A proline on a loop of the target, just past the end of a strand, offers a binder its nonpolar ring. The target is a bacterial DUF2591 domain-containing protein, and the binder is a helical minibinder of 69 residues. Every structure and binding outcome here is a computational prediction, not a measurement.

Target: MPWTIENALNDDAIERTEETPTGYSFWLKGIPTEIRVVLAVNPTNCGFNFYLSHYIHTPTQAGKYCPSRPWGDYEAYALHLAVTAITQHYKEAITAGHKPNENWLIANQNSI

Starting binder: NKDEEEFFRRLGKNQGMAIKKYIRKLRKKGLSEKEIAEKVEEHIIELIQIAILQIKEFIKEQEEKRKNQ

Predicted complex (target, then binder):
């Protein structure tokens, strides 16, 4: 089933979303920090790269998560990958009993 | 180098298309020419930052290709 922008942003961990000129912003439930996703066509393969303003490091993660494939074949899929790179680990921490914490989100030095 | 020439050609095309699309979107919203110019200026700065990231990624990728030959 192909991804759409709407269903890529439709994630139980997300409280709020906003369209931006370069992509999308979203906010996790219980965390006031804006997470920005920039989506840009990749000049090499014509797919879409995503760039995240933050990475997530929760108590249930052994180390920082860096997406191994920071691109998708089309825009909504790239957005889906960007969102799940954050929400997957957020949900694992919530399921393990941790309270949402702003300190889980660490600003990415190479972000826009 | 053929890879470099194609990369920068596509990068330039993508940047131009992004600006053009953004201007059209703002016109559909009914913004004035002054408002459009101001917002386009801000957007171009963002697009340059994205281009810088893409160029850095491309350089790293080319270095890795040379090491694996």
């Amino acid at each position: 089933m192909p991804w759409t922008i709407e269903n890529a942003l439709n994630d139980d961990a997300i409280e709020r979303t906003e369209e931006t000129p370069t992509g999308y912003s979203f906010w996790l439930k219980g965390i006031p920090t804006e997470i920005r996703v920039v989506l840009a066509v990749n000049p090499t393969n014509c797919g879409f790269n995503f760039y995240l303003s933050h990475y997530i490091h929760t108590p249930t993660q052994a180390g920082k998560y860096c997406p191994s494939r920071p691109w998708g074949d089309y825009e909504a899929y790239a957005l889906h990958l960007a969102v799940t790179a954050i929400t997957q680990h957020y949900k694992e921490a919530i399921t393990a009993g941790h309270k949402p914490n702003e300190n889980w989100l660490i600003a990415n030095q190479n972000s826009i | 180098n053929k890879d470099e020439e194609e990369f920068f050609r596509r990068l330039g095309k993508n940047q131009g298309m992004a600006i053009k699309k953004y201007i059209r979107k703002l016109r559909k919203k009914g913004l004035s020419e002054k408002e459009i110019a101001e917002k386009v200026e801000e957007h171009i700065i963002e697009l340059i930052q994205i281009a810088i990231l893409q160029i850095k990624e491309f350089i790293k990728e080319q270095e890795e290709k040379r090491k694996n030959q």

That proline is target P43. Mutations are always in the binder, whose first helix carries positions 7 to 25 and whose second carries 33 to 60. Each round modifies the current lead, the best design so far, and is compared with it.

## Round 1: Positions 54 and 58

Problem: Q54 hydrogen-bonds to the target's V41 backbone and rests on its P43, while F58 grazes its T44. Would Q54→F with F58→A be predicted to mature affinity?

Solution: No, predicted affinity erodes sharply, and no reliable pose emerges. Phenylalanine cannot make that hydrogen bond and may be too bulky, though F58→A could contribute.

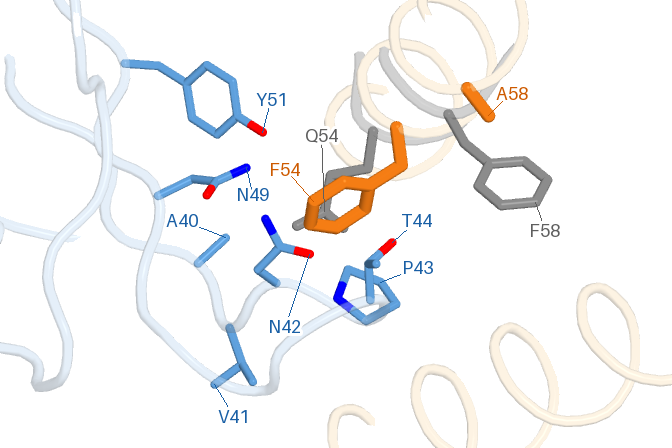
Q54→F and F58→A, laid onto the earlier pose near target V41, P43 and T44, with old side chains gray, new ones orange and target residues blue. Each close-up shows one of several predicted models, with close polar atoms joined by dashes; some don't hold up in repeat predictions, and the text doesn't count them.

## Round 2: Positions 25 and 53

Problem: K25 forms a salt bridge with target E19, and L53 lies against target Y51 and I112. Would you expect K25→Q with L53→F to destabilise the complex?

Solution: Yes, it is likely much destabilised, and its arrangement becomes uncertain. Losing the charge pair or crowding position 53 could each be responsible.

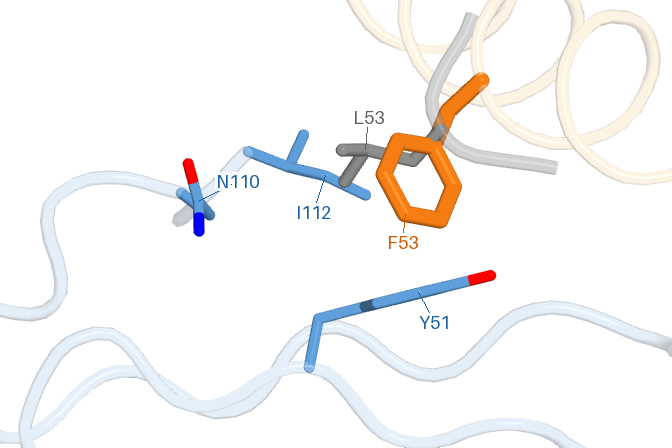
L53→F beside target Y51 and I112.

## Round 3: Positions 14 and 53

Problem: N14 touches target V41, and L53 meets target Y51 and I112. With N14→L and L53→F, would the complex be more or less stable?

Solution: Less stable, by prediction. L14 reaches target P43 as well as V41, but F53 loses target I112. Binder Q49 also leaves I112, and binder E57 loses its hydrogen bonds to target N49 and Y51. The larger ring may displace the second helix.

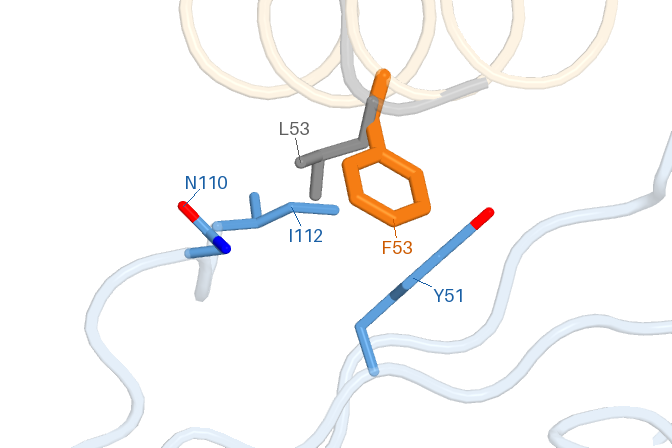
L53→F near target Y51, N110 and I112.

## Round 4: Positions 43 and 46

Problem: H43 sits against target P21, and E46 against target T22. Does the H43→Y, E46→L variant hold onto the target as well as before?

Solution: Yes, and it is predicted to hold even better, becoming the current lead. Both positions keep their partners. Tyrosine may cover the proline more fully, and leucine may suit threonine's methyl group, but their contributions are inseparable here.

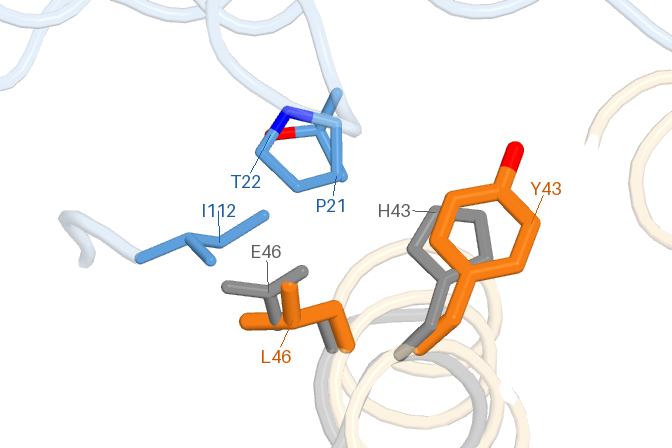
H43→Y and E46→L beside target P21 and T22.

## Round 5: Position 46

Problem: L46 contacts target T22. In which direction does L46→P push binding?

Solution: Downward, in the prediction. P46 still touches target T22, and binder Y43 now does too. The likely cost is strain, since proline lacks the backbone NH a helix needs.

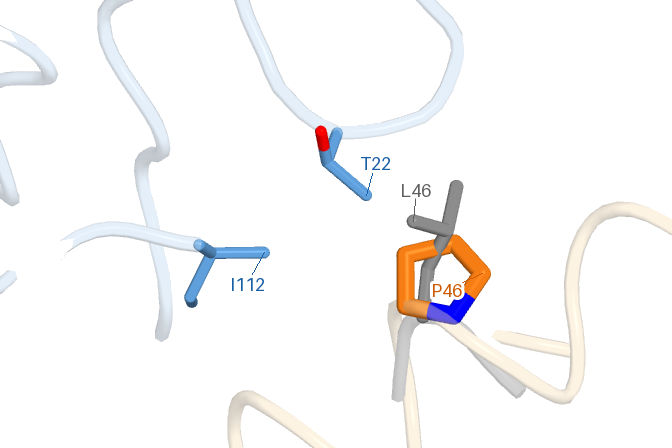
L46→P near target T22 and I112.

## Round 6: Position 54

Problem: Q54 engages the target's V41 backbone and P43 ring. Would Q54→G count as affinity-maturing?

Solution: No, computed affinity falls steeply, with no dependable placement on the target. Glycine probably leaves a gap and loosens the helix.

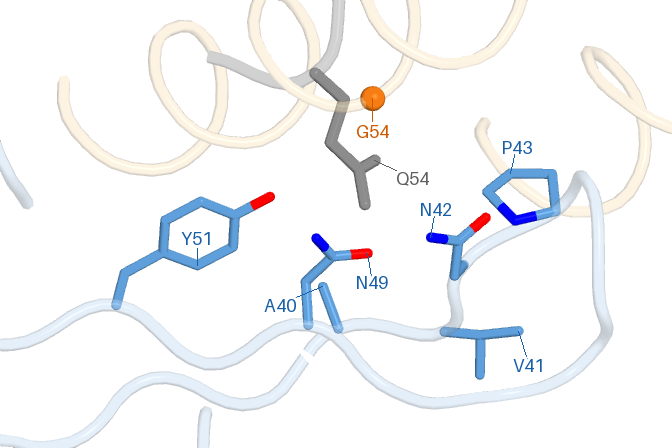
Q54→G beside target V41 and P43.

## Round 7: Positions 14 and 33

Problem: N14 touches target V41, while E33 makes no lasting contact. Would you expect N14→P with E33→P to destabilise the complex?

Solution: Yes, severe destabilisation is likely. Neither proline settles against the target, so position 14 loses its contact. Either could distort its helix.

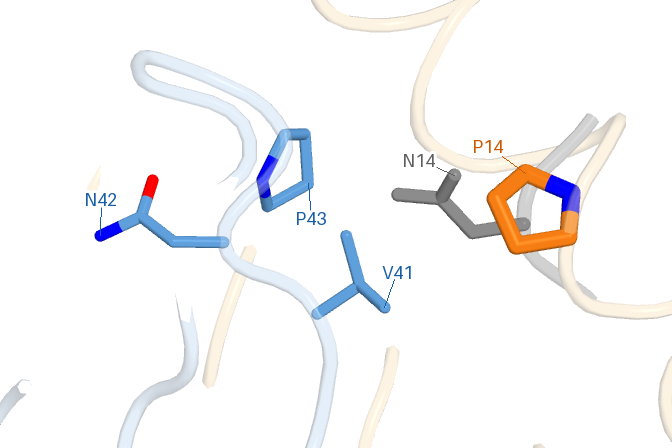
N14→P near target V41 and P43.

## Round 8: Position 14

Problem: N14 rests on target V41. If N14→I went into the binder, would the complex be more or less stable?

Solution: More stable, as modelled, and this becomes the current lead. I14 spans target V41 and P43, although binder Q54 stops touching P43. A branched hydrocarbon probably suits this nonpolar patch better than an amide.

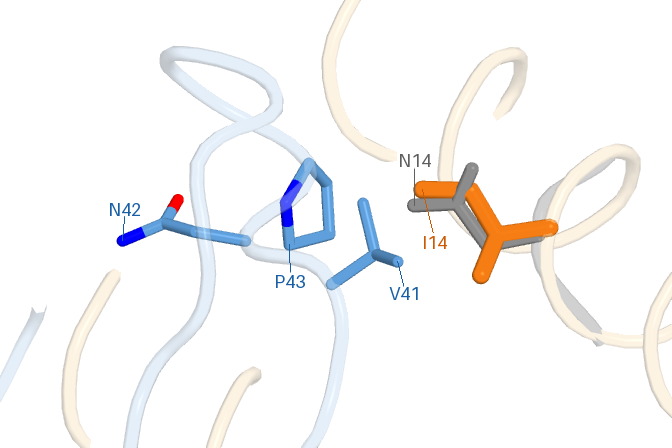
N14→I beside target V41 and P43.

## Round 9: Positions 7 and 49

Problem: F7 lies on target P43, and Q49 only brushes target I112. Does the F7→K, Q49→F variant hold on as well as before?

Solution: No, it is predicted to hold far less well and finds no convincing pose. Charged, flexible lysine may cover the proline poorly, though the added bulk at 49 could also matter.

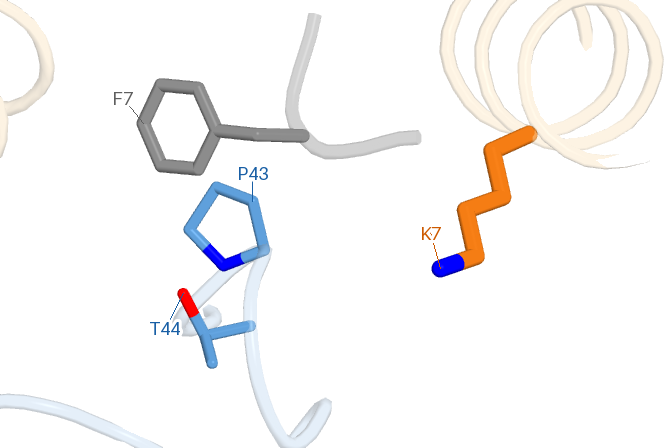
F7→K, laid onto the earlier pose near target P43 and T44.

## Round 10: Positions 22, 53 and 54

Problem: Y22 contacts target P21, L53 contacts target Y51 and I112, and Q54 hydrogen-bonds to the target's V41 backbone. In which direction do Y22→R, L53→I and Q54→L together push binding?

Solution: Upward, by prediction, and all three enter the current lead. R22 and I53 keep the same partners, while L54 trades the hydrogen bond for contact with target P43. Nonpolar packing may compensate for that bond, but no single mutation can be credited.

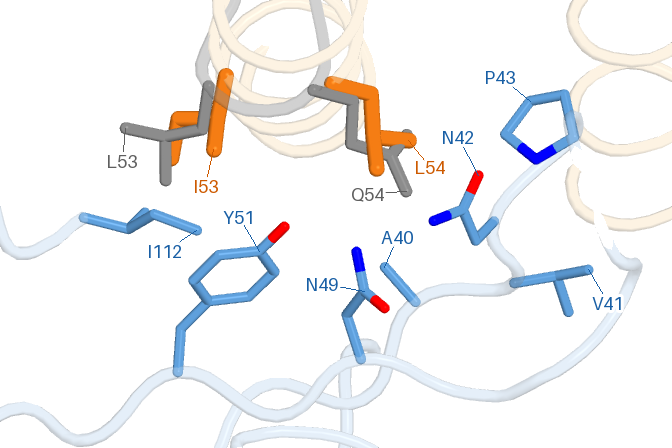
Q54→L and L53→I among target V41, P43, Y51 and I112.

## Round 11: Positions 7, 11 and 57

Problem: F7 and L11 meet target P43, while E57 hydrogen-bonds to target N49 and Y51 and leans on the latter. Would F7→L, L11→R and E57→L together mature affinity?

Solution: No, predicted affinity drops heavily, and the pose is unresolved. Shrinking one neighbour of the proline, charging another and removing E57's hydrogen bonds are all plausible causes.

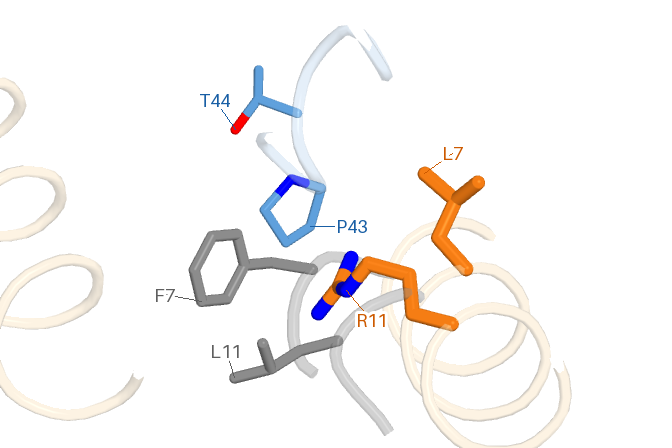
L11→R and F7→L, laid onto the earlier pose near target P43 and T44.

## Round 12: Position 43

Problem: Binder Y43 rests against target P21. Would you expect Y43→R to destabilise the complex?

Solution: Yes, it is likely greatly destabilised. R43 hydrogen-bonds to the target's P21 backbone, but its packing there is gone, as is that of binder R22. The new bond apparently cannot replace a ring lying against proline.

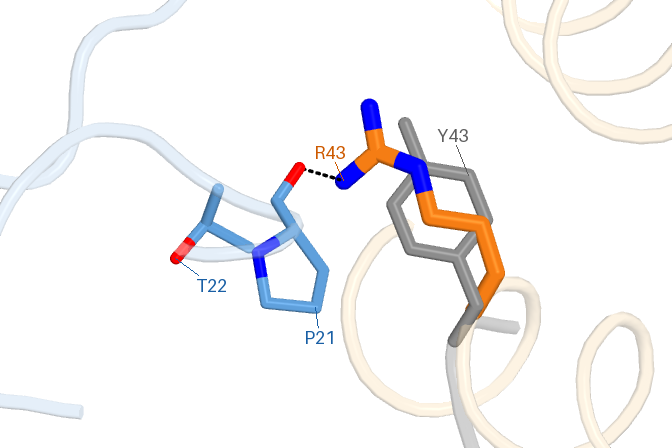
Y43→R beside target P21 and T22.

## Round 13: Positions 14, 43 and 54

Problem: I14 touches target V41 and P43, Y43 touches target P21, and L54 touches target P43. With I14→N, Y43→F and L54→Q, would the complex be more or less stable?

Solution: Much less stable, as computed. N14 keeps only target V41, F43 reaches target P21 and T22, and Q54 regains its backbone hydrogen bond while touching target P43. Undoing N14→I probably contributes, so phenylalanine cannot be judged separately.

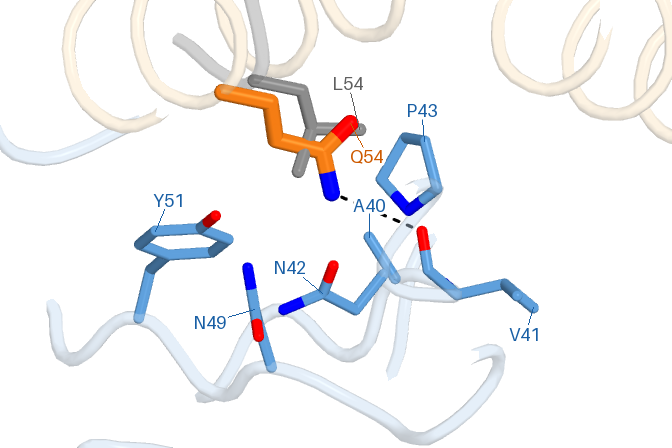
L54→Q near target V41 and P43.

## Round 14: Positions 43 and 53

Problem: Y43 meets target P21, and I53 meets target Y51 and I112. Does the Y43→D, I53→L variant hold on as well as before?

Solution: No, its predicted grip is far weaker. The partners are unchanged, so contacts alone do not explain this. Leucine served at 53 in earlier leads, which casts suspicion on the small, charged aspartate.

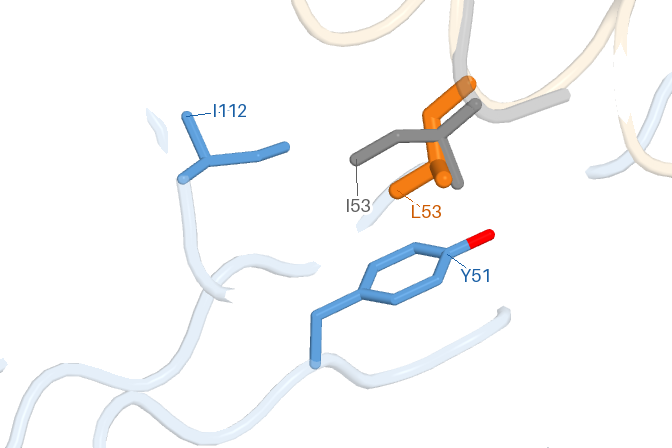
I53→L beside target Y51 and I112.

## Round 15: Position 60

Problem: K60 has no persistent contact with the target. In which direction does K60→E push binding?

Solution: Nowhere; predicted binding stays about level, and the current lead keeps K60. E60 also stays unengaged, which probably explains why reversing the charge matters little.

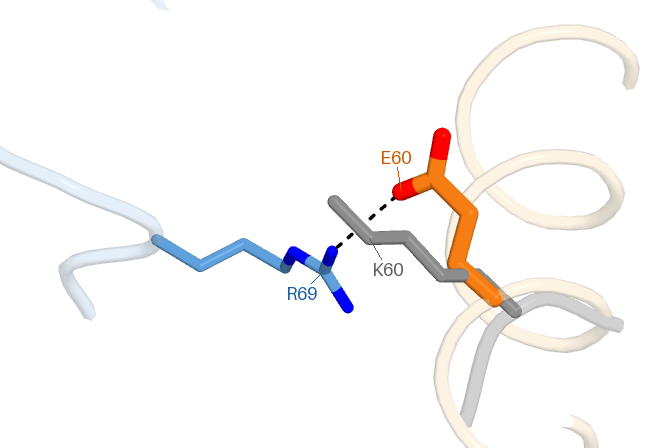
K60→E with target R69.

## Round 16: Positions 22, 50 and 54

Problem: R22 contacts target P21, I50 fits against target T22, V38 and I112, and L54 contacts target P43. Would R22→K, I50→L and L54→H together mature affinity?

Solution: No, modelled affinity erodes badly, leaving no trustworthy pose. Position 50 may need isoleucine's shape, or a polar ring may fit poorly at 54; R22→K cannot be excluded either.

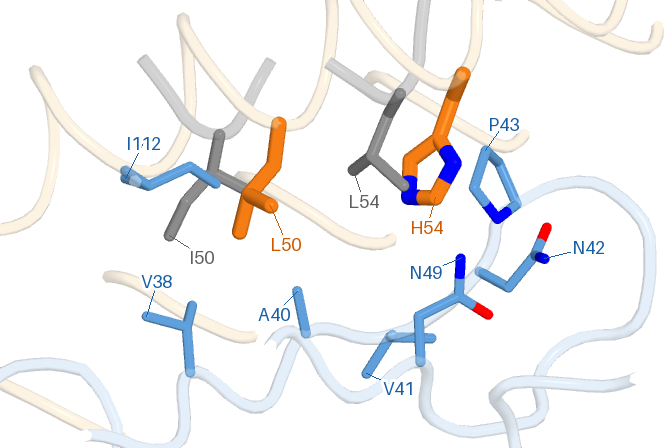
L54→H and I50→L among target V38, V41, P43 and I112.

## Round 17: Position 7

Problem: F7 covers part of target P43. Would you expect F7→G to destabilise the complex?

Solution: Yes, a large loss of stability is likely, and the binder cannot be placed reliably. Glycine removes the ring and may fray the helix. Together with rounds 9 and 11, this suggests that the aromatic side chain matters.

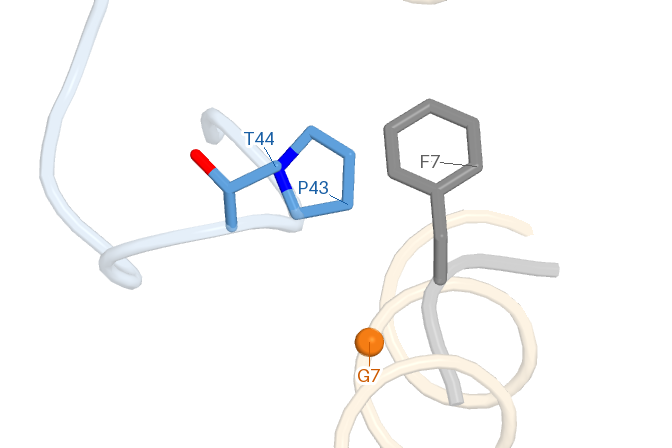
F7→G beside target P43 and T44.

## Round 18: Positions 11 and 22

Problem: L11 touches target P43, and R22 touches target P21. With L11→W and R22→W, would the complex be more or less stable?

Solution: Far less stable, by prediction, with no clear pose. Tryptophan may be too large at either site, although position 22 previously accommodated tyrosine.

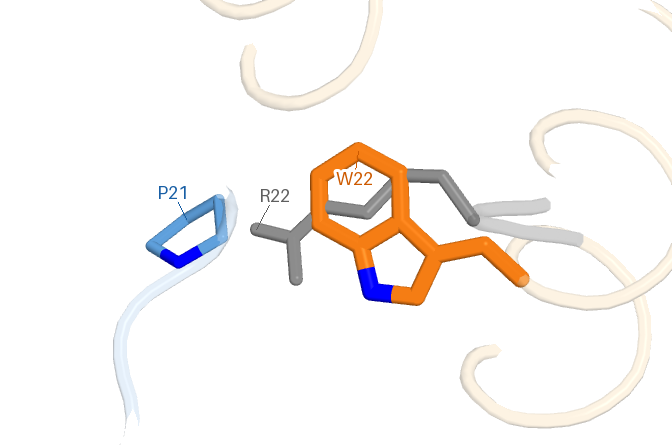
R22→W, laid onto the earlier pose near target P21.

## What this target wants

The best design comes from round 10 and carries N14→I, Y22→R, H43→Y, E46→L, L53→I and Q54→L. It is predicted to bind far better than the starting binder, with a confidently modelled interface.

Final binder: NKDEEEFFRRLGKIQGMAIKKRIRKLRKKGLSEKEIAEKVEEYIILLIQIAIILIKEFIKEQEEKRKNQ

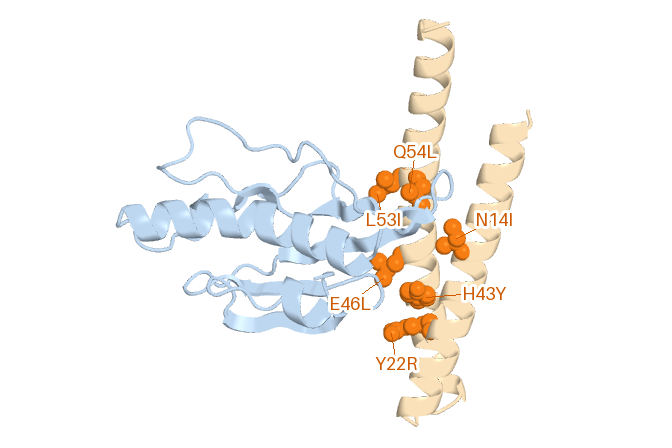
The final complex, with the target pale blue, the binder pale orange and side chains that differ from the start as orange spheres.

The predictions favor a nonpolar collar around target P43: aromatic F7 and aliphatic L11, I14 and L54, with I14 also covering target V41. At the target's P21–T22 loop they favor binder Y43 and L46, accompanied by R22. Branched I50 and I53 flank target I112, reaching target V38 and Y51 respectively. Single mutations most directly support F7, I14 and Y43.

Polar contacts complete the modelled interface: binder R10 with the backbone of target P43 and T44, K25 with target E19, and E57 with target N49 and Y51. None is tested alone, so keeping them is a precaution.

The predictions disfavor glycine or proline at the helical contact positions tried, and a charged replacement for Y43. Less certainly, because other mutations accompany them, they disfavor aromatic rings at 53 and 54, and tryptophan at 11 or 22.